The target is a DUF1931 domain-containing protein from Massilia sp. KIM.

Target sequence: MAVMNIPKFERFFRAAASLDIDKEDLRRYDEFVNREIADLLVRGQATAKANDRDVIEPHDLPITKGLQESIHAFRALDEDIALQDVLDQLTRLPVLDMEYSDETRARLPEIAGGLSVALARSFKIVDPDLKNPMSRDWDKAFKLFDLLL

Starting binder sequence: GKKKRKKKEDIEEIFQRIEKFIIDELKTFDNPELRDFILEYMVDNFILNLENIFKEKDDDDDDDDEDDVEEKAKKLEKKLEKKLEEIIELLN

The predicted pose of the binder on its target:
């Protein structure tokens, strides 16, 4: 885990939802983002196969309207933070039967950013007074997104 | 053809039914932000999955049974209903 980028994560969560995220939360955050990205890519592989293609394209990814709006919000938030570069290094590609297009790979950091906005907002939607998520808040967030997605 | 247009209308009917179900189930929560969040993520994901079921039927053989598609759609709808109940329990 690259510790040198903790301030960018702190700035991001404060800007997105007035949340105080600390160093120990970064492990839960990393787990969340990579779990959701992997799920999107597995489902994208299924779509590409169903259409007789052997490369995953961006339009194969099941990006809902909510996630699309979160990606737009991430782009606006990230103009001053530049978290996207860190997300590019944090995002791990699962080993799948087919390749990813260059465009798909290039979009993963902003998709991870959108998932991060959705995550941050979900903490406040569940508990509007929450400022410092604890282990039980993270457990709820994981369960919630398992049920939503 | 006309069957493809009717299939798209059937998806719209299913969408409206599910949307109403979610709104009704969340009515007792005094939290419109939660309702909007669930609608934006859960319903859209359901519609994407539903569209994929109908696309698989359109691509290939007319040998596939329309009952199979309808059964898959009903199973998906029940799964969404169960997931919503679990979310309500989680957040309550």
């Amino acid at each position: 885990m690259a510790v040198m980028n903790i301030p960018k994560f702190e700035r991001f969560f404060r800007a997105a939802a007035s949340l105080d995220i600390d160093k120990e939360d970064l492990r839960r955050y990393d787990e969340f983002v990579n779990r959701e990205i992997a799920d999107l890519l597995v489902r994208g592989q299924a779509t590409a196969k169903a259409n007789d293609r052997d490369v995953i394209e961006p339009h194969d990814l099941p990006i809902t309207k909510g996630l699309q709006e979160s990606i737009h919000a991430f782009r606006a938030l990230d103009e001053d933070i530049a978290l996207q570069d860190v997300l590019d290094q944090l995002t791990r590609l699962p080993v799948l039967d087919m390749e990813y297009s260059d465009e798909t790979r290039a979009r993963l950091p902003e998709i991870a950013g959108g998932l991060s906005v959705a995550l941050a907002r979900s903490f406040k939607i569940v508990d509007p007074d929450l400022k410092n998520p604890m282990s039980r808040d993270w457990d709820k967030a994981f369960k919630l997104f398992d049920l939503l997605l | 053809g006309k069957k493809k247009r009717k299939k798209k209308e059937d998806i719209e009917e299913i969408f409206q039914r599910i949307e109403k179900f979610i709104i009704d189930e969340l009515k007792t929560f005094d939290n419109p932000e939660l309702r909007d969040f669930i609608l934006e993520y859960m319903v859209d994901n359901f519609i994407l999955n539903l569209e994929n079921i109908f696309k698989e039927k359109d691509d290939d053989d007319d040998d596939d049974d329309e009952d199979d598609v309808e059964e898959k759609a009903k199973k998906l709808e029940k799964k969404l209903e169960k997931k919503l109940e679990e979310i309500i329990e989680l957040l309550n």

All structures and binding outcomes here are computed predictions, with no experimental support.

The first design makes the replacement N45->D in the binder's second helix, and predicted affinity falls. A hydrogen bond to target R43 becomes a salt bridge, while binder F37 loses contact with target F145. Pairing opposite charges looks attractive, but the gain may not repay the cost of stripping water from a carboxylate. The starting binder remains the current lead.

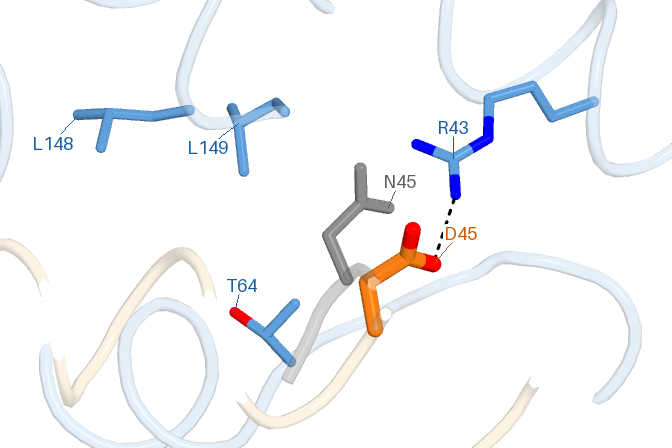
N45->D near target R43, T64, L148 and L149, with the old side chain gray, the new one orange and target residues blue. In every panel, a dashed line is a polar contact in that particular model; the description keeps to bonds found in a majority of the models.

With F37->W, N45->S and L91->E together, predicted binding is weaker. In the current lead, F37 lies against target S122, I125, F145 and L148, N45 bonds to target R43, and L91 touches target V126. The variant cannot be placed reliably, so its contacts are unknown. A bulkier ring, a shorter polar group or a charge beside valine could each be responsible, and none is kept.

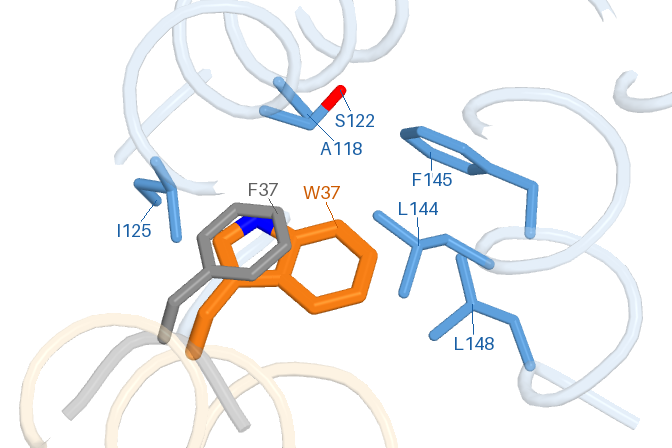
F37->W among target S122, I125, F145 and L148.

Combining F37->Y with N45->M is expected to reduce affinity greatly. Tyrosine brings a hydroxyl to a largely nonpolar patch, and methionine cannot reproduce asparagine's hydrogen bond to target R43. Either might matter, but the modelled arrangement is again too uncertain to interpret, and the pair is dropped.

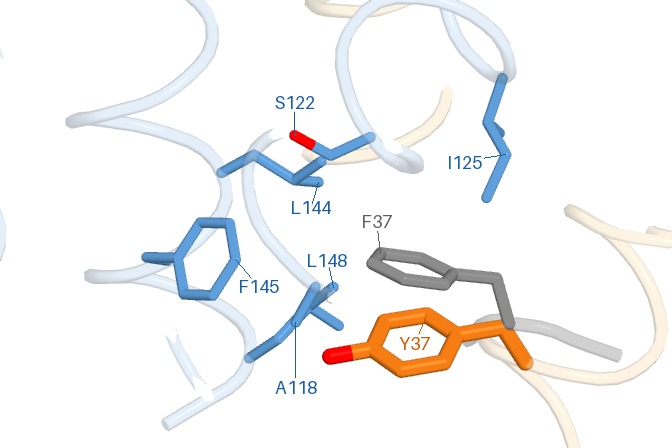
F37->Y among target S122, I125, F145 and L148.

Predicted affinity rises with Y41->F. The tyrosine hydrogen-bonds to target S70 and the backbone of G66, and rests against target G66, L67, A118 and L148. Phenylalanine gives up both bonds, keeps that packing and also reaches target L149. The site seems to value the ring more than the hydroxyl, whose bonds may barely compensate for leaving water. This design becomes the current lead.

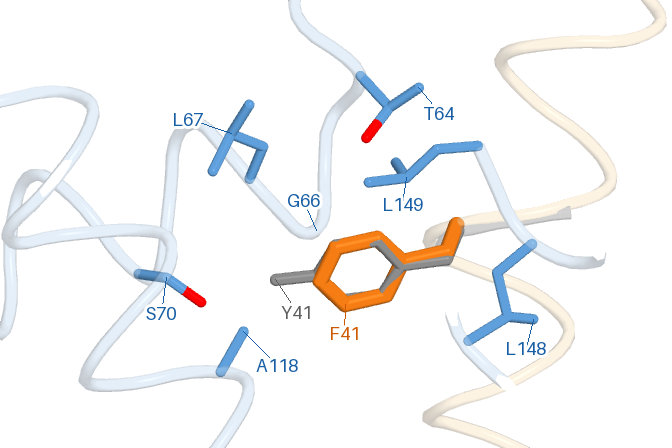
Y41->F beside target G66, L67, S70, A118 and L148.

Next come E40->D and D44->P, and computed binding goes up. The shorter D40 keeps a backbone hydrogen bond with target G66 and still sits near the like-charged target E69, but adds packing and a salt bridge with target K65. Proline at binder position 44 retains contact with target T64 while giving up aspartate's packing and hydrogen bond with K65. The new ion pair or the removal of an acid could help, though their effects cannot be separated. Both are carried forward.

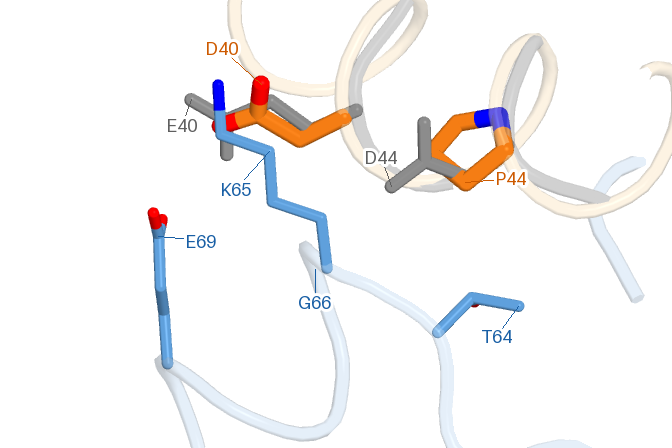
E40->D and D44->P beside target T64, K65, G66 and E69.

The pair L34->K and N45->D gives weaker predicted binding. Binder L34 packs against target I125, which lysine only grazes. D45 again forms a salt bridge with target R43, and binder P44 loses target T64. Poorer hydrophobic cover of I125 is a plausible cost, but the aspartate has already been unfavorable alone. Neither is retained.

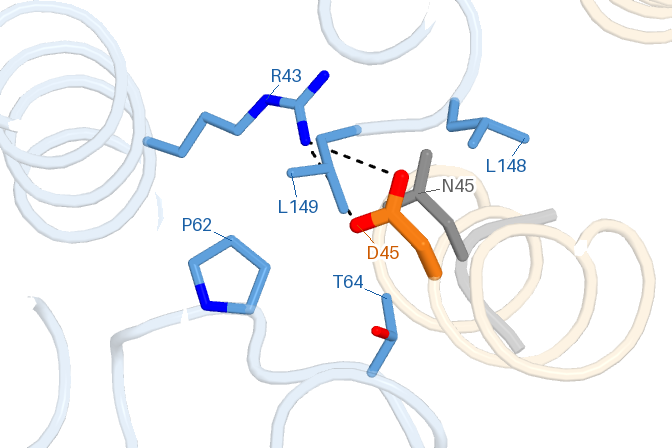
N45->D near target R43, P62, T64 and L148.

On its own, M42->F makes predicted affinity fall sharply. Both side chains touch target L148, but with phenylalanine present, binder F41 loses target L148 and L149, and binder D40 no longer packs against target K65. In these surroundings the rigid ring appears to unsettle its neighbors without finding new partners. Methionine stays.

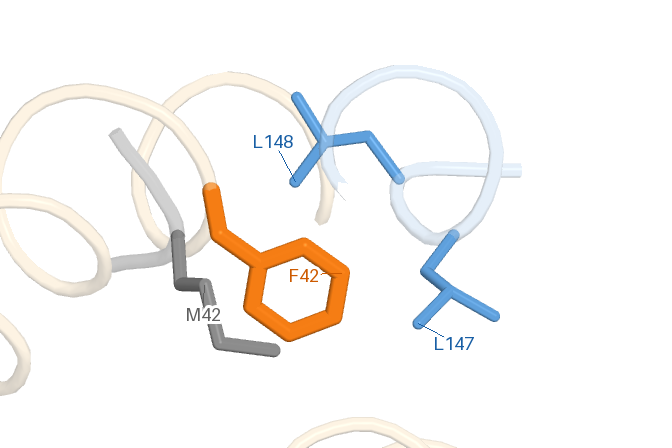
M42->F beside target L147 and L148.

Computed binding also goes down steeply with I38->V. Binder I38 makes only a glancing contact with target L148, and valine actually packs against it, although binder F41 loses target L149. These contacts do not explain so large a loss from one methyl group. The current lead keeps isoleucine.

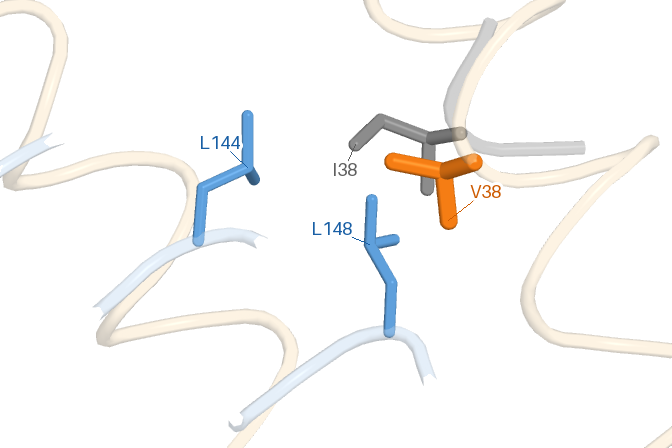
I38->V near target L144 and L148.

Replacing two residues, N31->D and L48->F, leaves predicted affinity about the same. Binder loop residue 31 loses its faint contact with target I125, and position 48 trades packing on target P62 for a light touch on T47. Neither offers an evident gain, and the current lead stands.

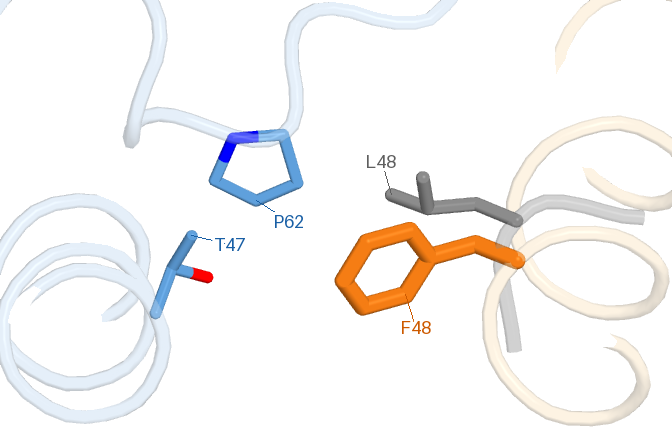
L48->F near target T47 and P62.

A design with M42->V, N49->K and I87->F has stronger predicted binding. Binder position 42 shifts its contact from target L148 to L147. Where N49 had no lasting partner, K49 hydrogen-bonds to the backbone of target L148 and L149 at the end of the chain, and lies against target R43 despite their shared charge. In the binder's third helix, F87 covers target K143 and L144, where isoleucine touched L144, L147 and L148. The D40 salt bridge to target K65 disappears. Lysine's reach and the ring's broad face may both help, but credit belongs to the set, which becomes the current lead.

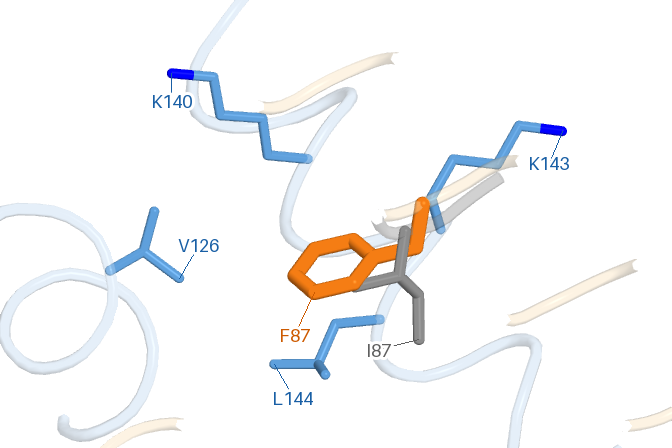
I87->F near target K140, K143 and L144, with the old binder laid onto the new pose.

Introducing I38->V with F87->I is expected to reduce affinity severely. Binder I38 now packs against target L144 and L147, whereas valine holds neither. I87 keeps target L144 but loses K143, and the binder shifts on the target. Shrinking both side chains probably leaves the surface around L144 poorly filled. Both are discarded.

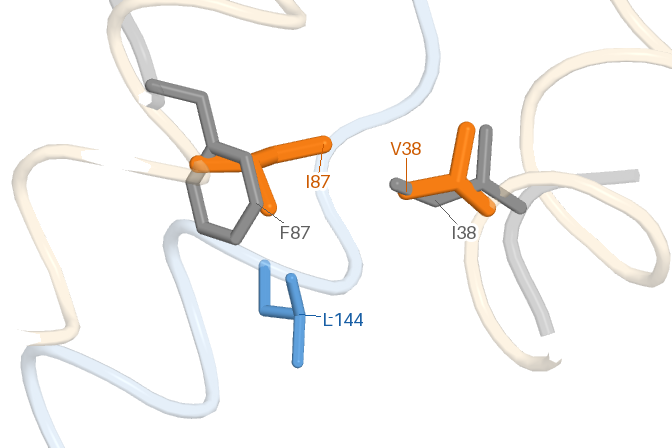
F87->I and I38->V around target L144, with the old binder laid onto the new pose.

Predicted binding is much weaker with N45->D and L48->F. In the current lead, N45 hydrogen-bonds to both target R43 and the backbone of L148. Aspartate makes the salt bridge and still touches L148, but has no side-chain donor for the backbone bond. F48 contacts target P62 just as leucine does. The lost bond may contribute, though the contacts hardly account for the size of the drop, and the pair is set aside.

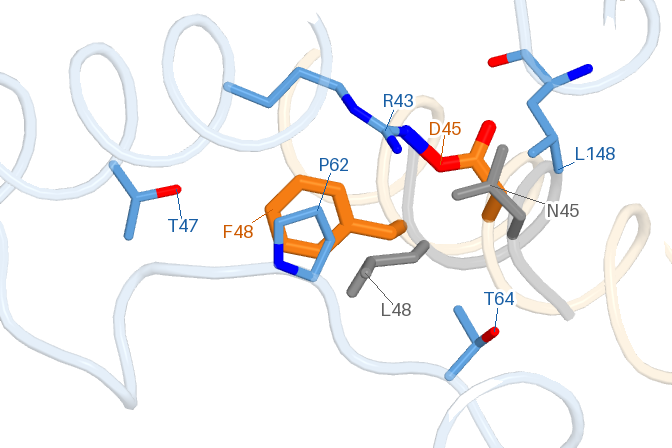
N45->D and L48->F near target R43, P62, T64 and L148.

Computed binding holds roughly steady with F87->M, L90->Y and L91->I. M87 keeps target K143 and L144 and adds L147. Y90 lies along target D139, K140 and K143 as leucine does, without the backbone bond to R136, and I91 settles more firmly against target V126 and K140. Meanwhile binder I38 loses target L144 and L147. Gains and losses may cancel, and the current lead is unchanged.

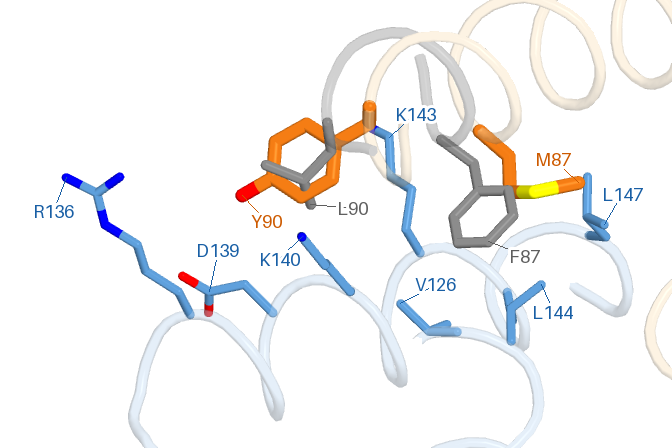
L90->Y and F87->M along target D139, K140, K143, L144 and L147.

Applied alone to the current lead, N45->D barely changes predicted affinity. The salt bridge to target R43 replaces the hydrogen bonds to R43 and L148, and packing on L148 persists. Here the exchange seems even, so it is not adopted. The earlier steep loss with L48->F therefore points to the phenylalanine or to the combination.

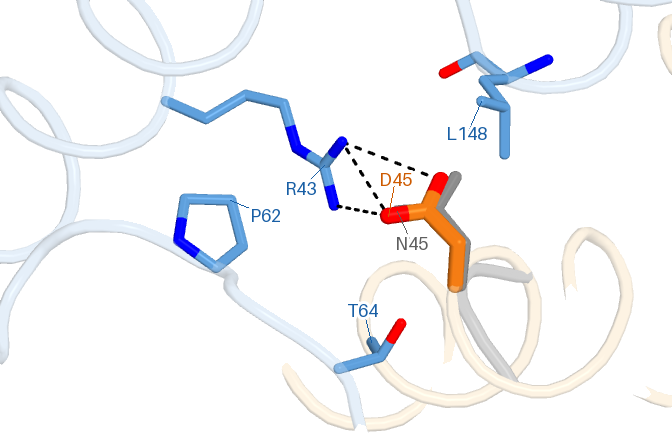
N45->D near target R43, P62, T64 and L148.

When N45->D is joined by F87->I, predicted affinity falls a long way. D45 pairs with target R43 but leaves L148, I87 exchanges target K143 for L147, and binder I38 loses target L144 and L147. Because the aspartate alone is neutral, the comparison implicates isoleucine, at least in this pairing. Phenylalanine and methionine both reach K143, suggesting that the short, branched side chain spans too little. F87 stays.

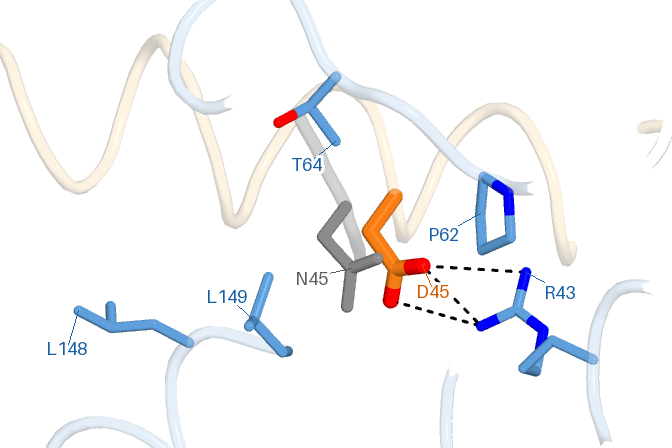
N45->D near target R43, T64, L148 and L149.

The replacements R35->K, F41->W and L84->F bring no appreciable change in predicted binding. Binder position 35 has no stable target contact either way, and position 84 continues to touch target L147. W41 keeps target G66, L67 and A118 and extends to L115, F145 and L148, but binder F37 loses target S122 and binder I38 loses target L144 and L147. The larger ring seems to fit, perhaps at its neighbors' expense. None is carried forward.

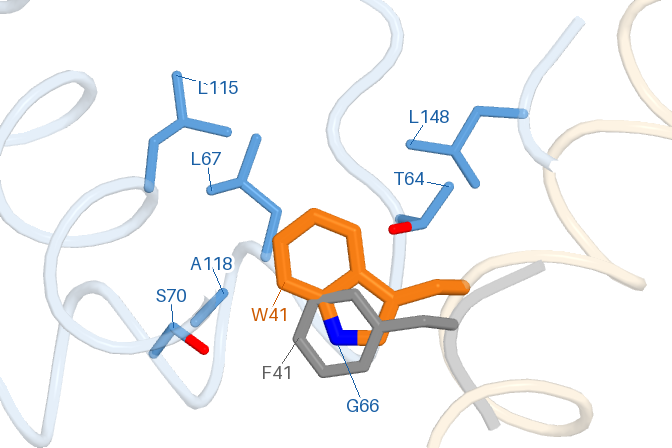
F41->W among target G66, L67, L115, A118 and L148.

The single replacement V42->F is expected to enhance affinity. Valine touches only target L147, while phenylalanine spreads across L144, F145, L147 and L148. Binder F41 gains target F145, and binder L76 and K79 meet target L149, although binder K49 loses its bond to target L148. The same ring was strongly unfavorable before K49 and F87 were present, which suggests that the altered surroundings now let it settle into this hydrophobic patch. This design becomes the current lead.

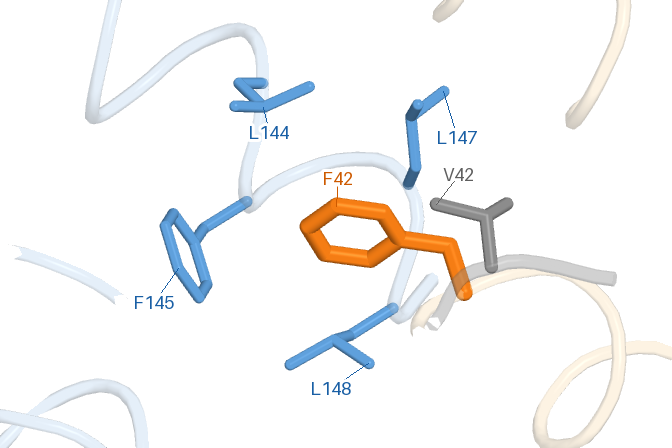
V42->F against target L144, F145, L147 and L148.

With N45->D, L48->F and K55->T, computed binding goes down markedly. D45 gains the salt bridge to target R43 but loses asparagine's packing and backbone bond with target L148. F48 stays on target P62, and T55 loses lysine's slight contact with target N51. Binder F42 also loses target L147, and binder L76 and K79 release target L149. A looser hold on the target's chain end may explain the drop, which cannot be assigned to one replacement. All three are rejected.

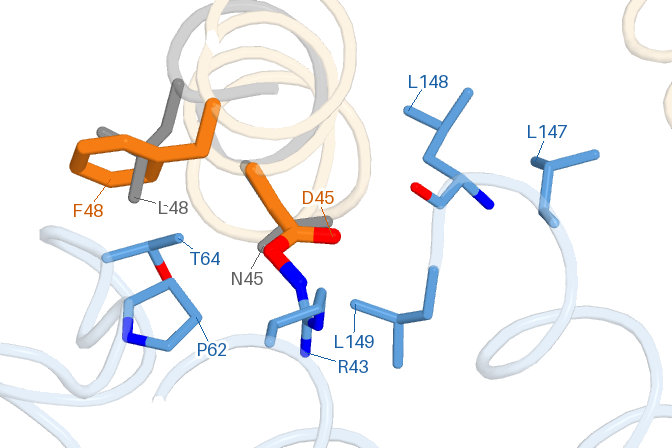
N45->D and L48->F near target R43, P62, L147, L148 and L149.

The best design overall carries E40->D, Y41->F, M42->F, D44->P, N49->K and I87->F. Its interface is modelled with confidence, and its predicted binding is far stronger than that of the starting binder.

Final binder sequence: GKKKRKKKEDIEEIFQRIEKFIIDELKTFDNPELRDFILDFFVPNFILKLENIFKEKDDDDDDDDEDDVEEKAKKLEKKLEKKLEEFIELLN

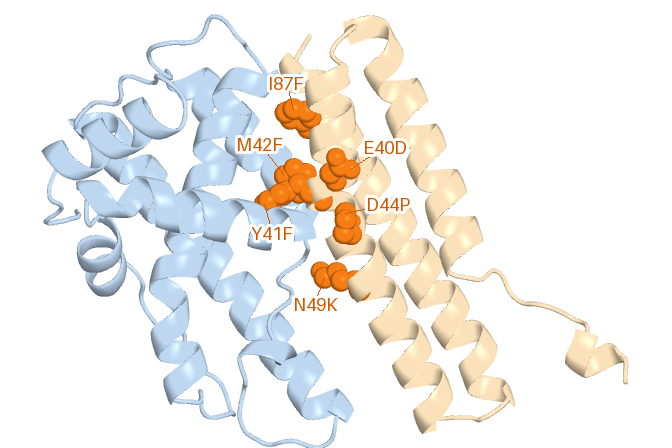
The whole final complex, with the target pale blue, the binder pale orange and side chains that differ from the start as orange spheres.

For this target, the predictions favor a hydrophobic face that covers its C-terminal residues L144 to L149 and the nearby G66, L67, A118 and I125. Binder F37, I38, F41, F42 and F87 supply the core. Position 41 prefers phenylalanine to tyrosine, position 38 needs isoleucine's bulk, and position 87 suits a side chain long enough to reach target K143. Phenylalanine at 42 pays off only in the setting that includes K49 and F87. Around this core, the favored binder has L34 on target I125, P44 on target T64 and L48 on target P62, with N45 and K49 donating hydrogen bonds to the target's terminal backbone. D40 arrives together with P44, and its own contribution is unresolved.

The predictions argue against valine at binder position 38, a return to isoleucine at 87, and aspartate at 45, especially alongside F48. Larger aromatics at 37 and added charges at 34 or 91 are also suspect, although they appear only in combinations. Close nonpolar packing appears to matter more than an extra salt bridge, as the ion pair with target R43 never accompanies a gain in predicted affinity.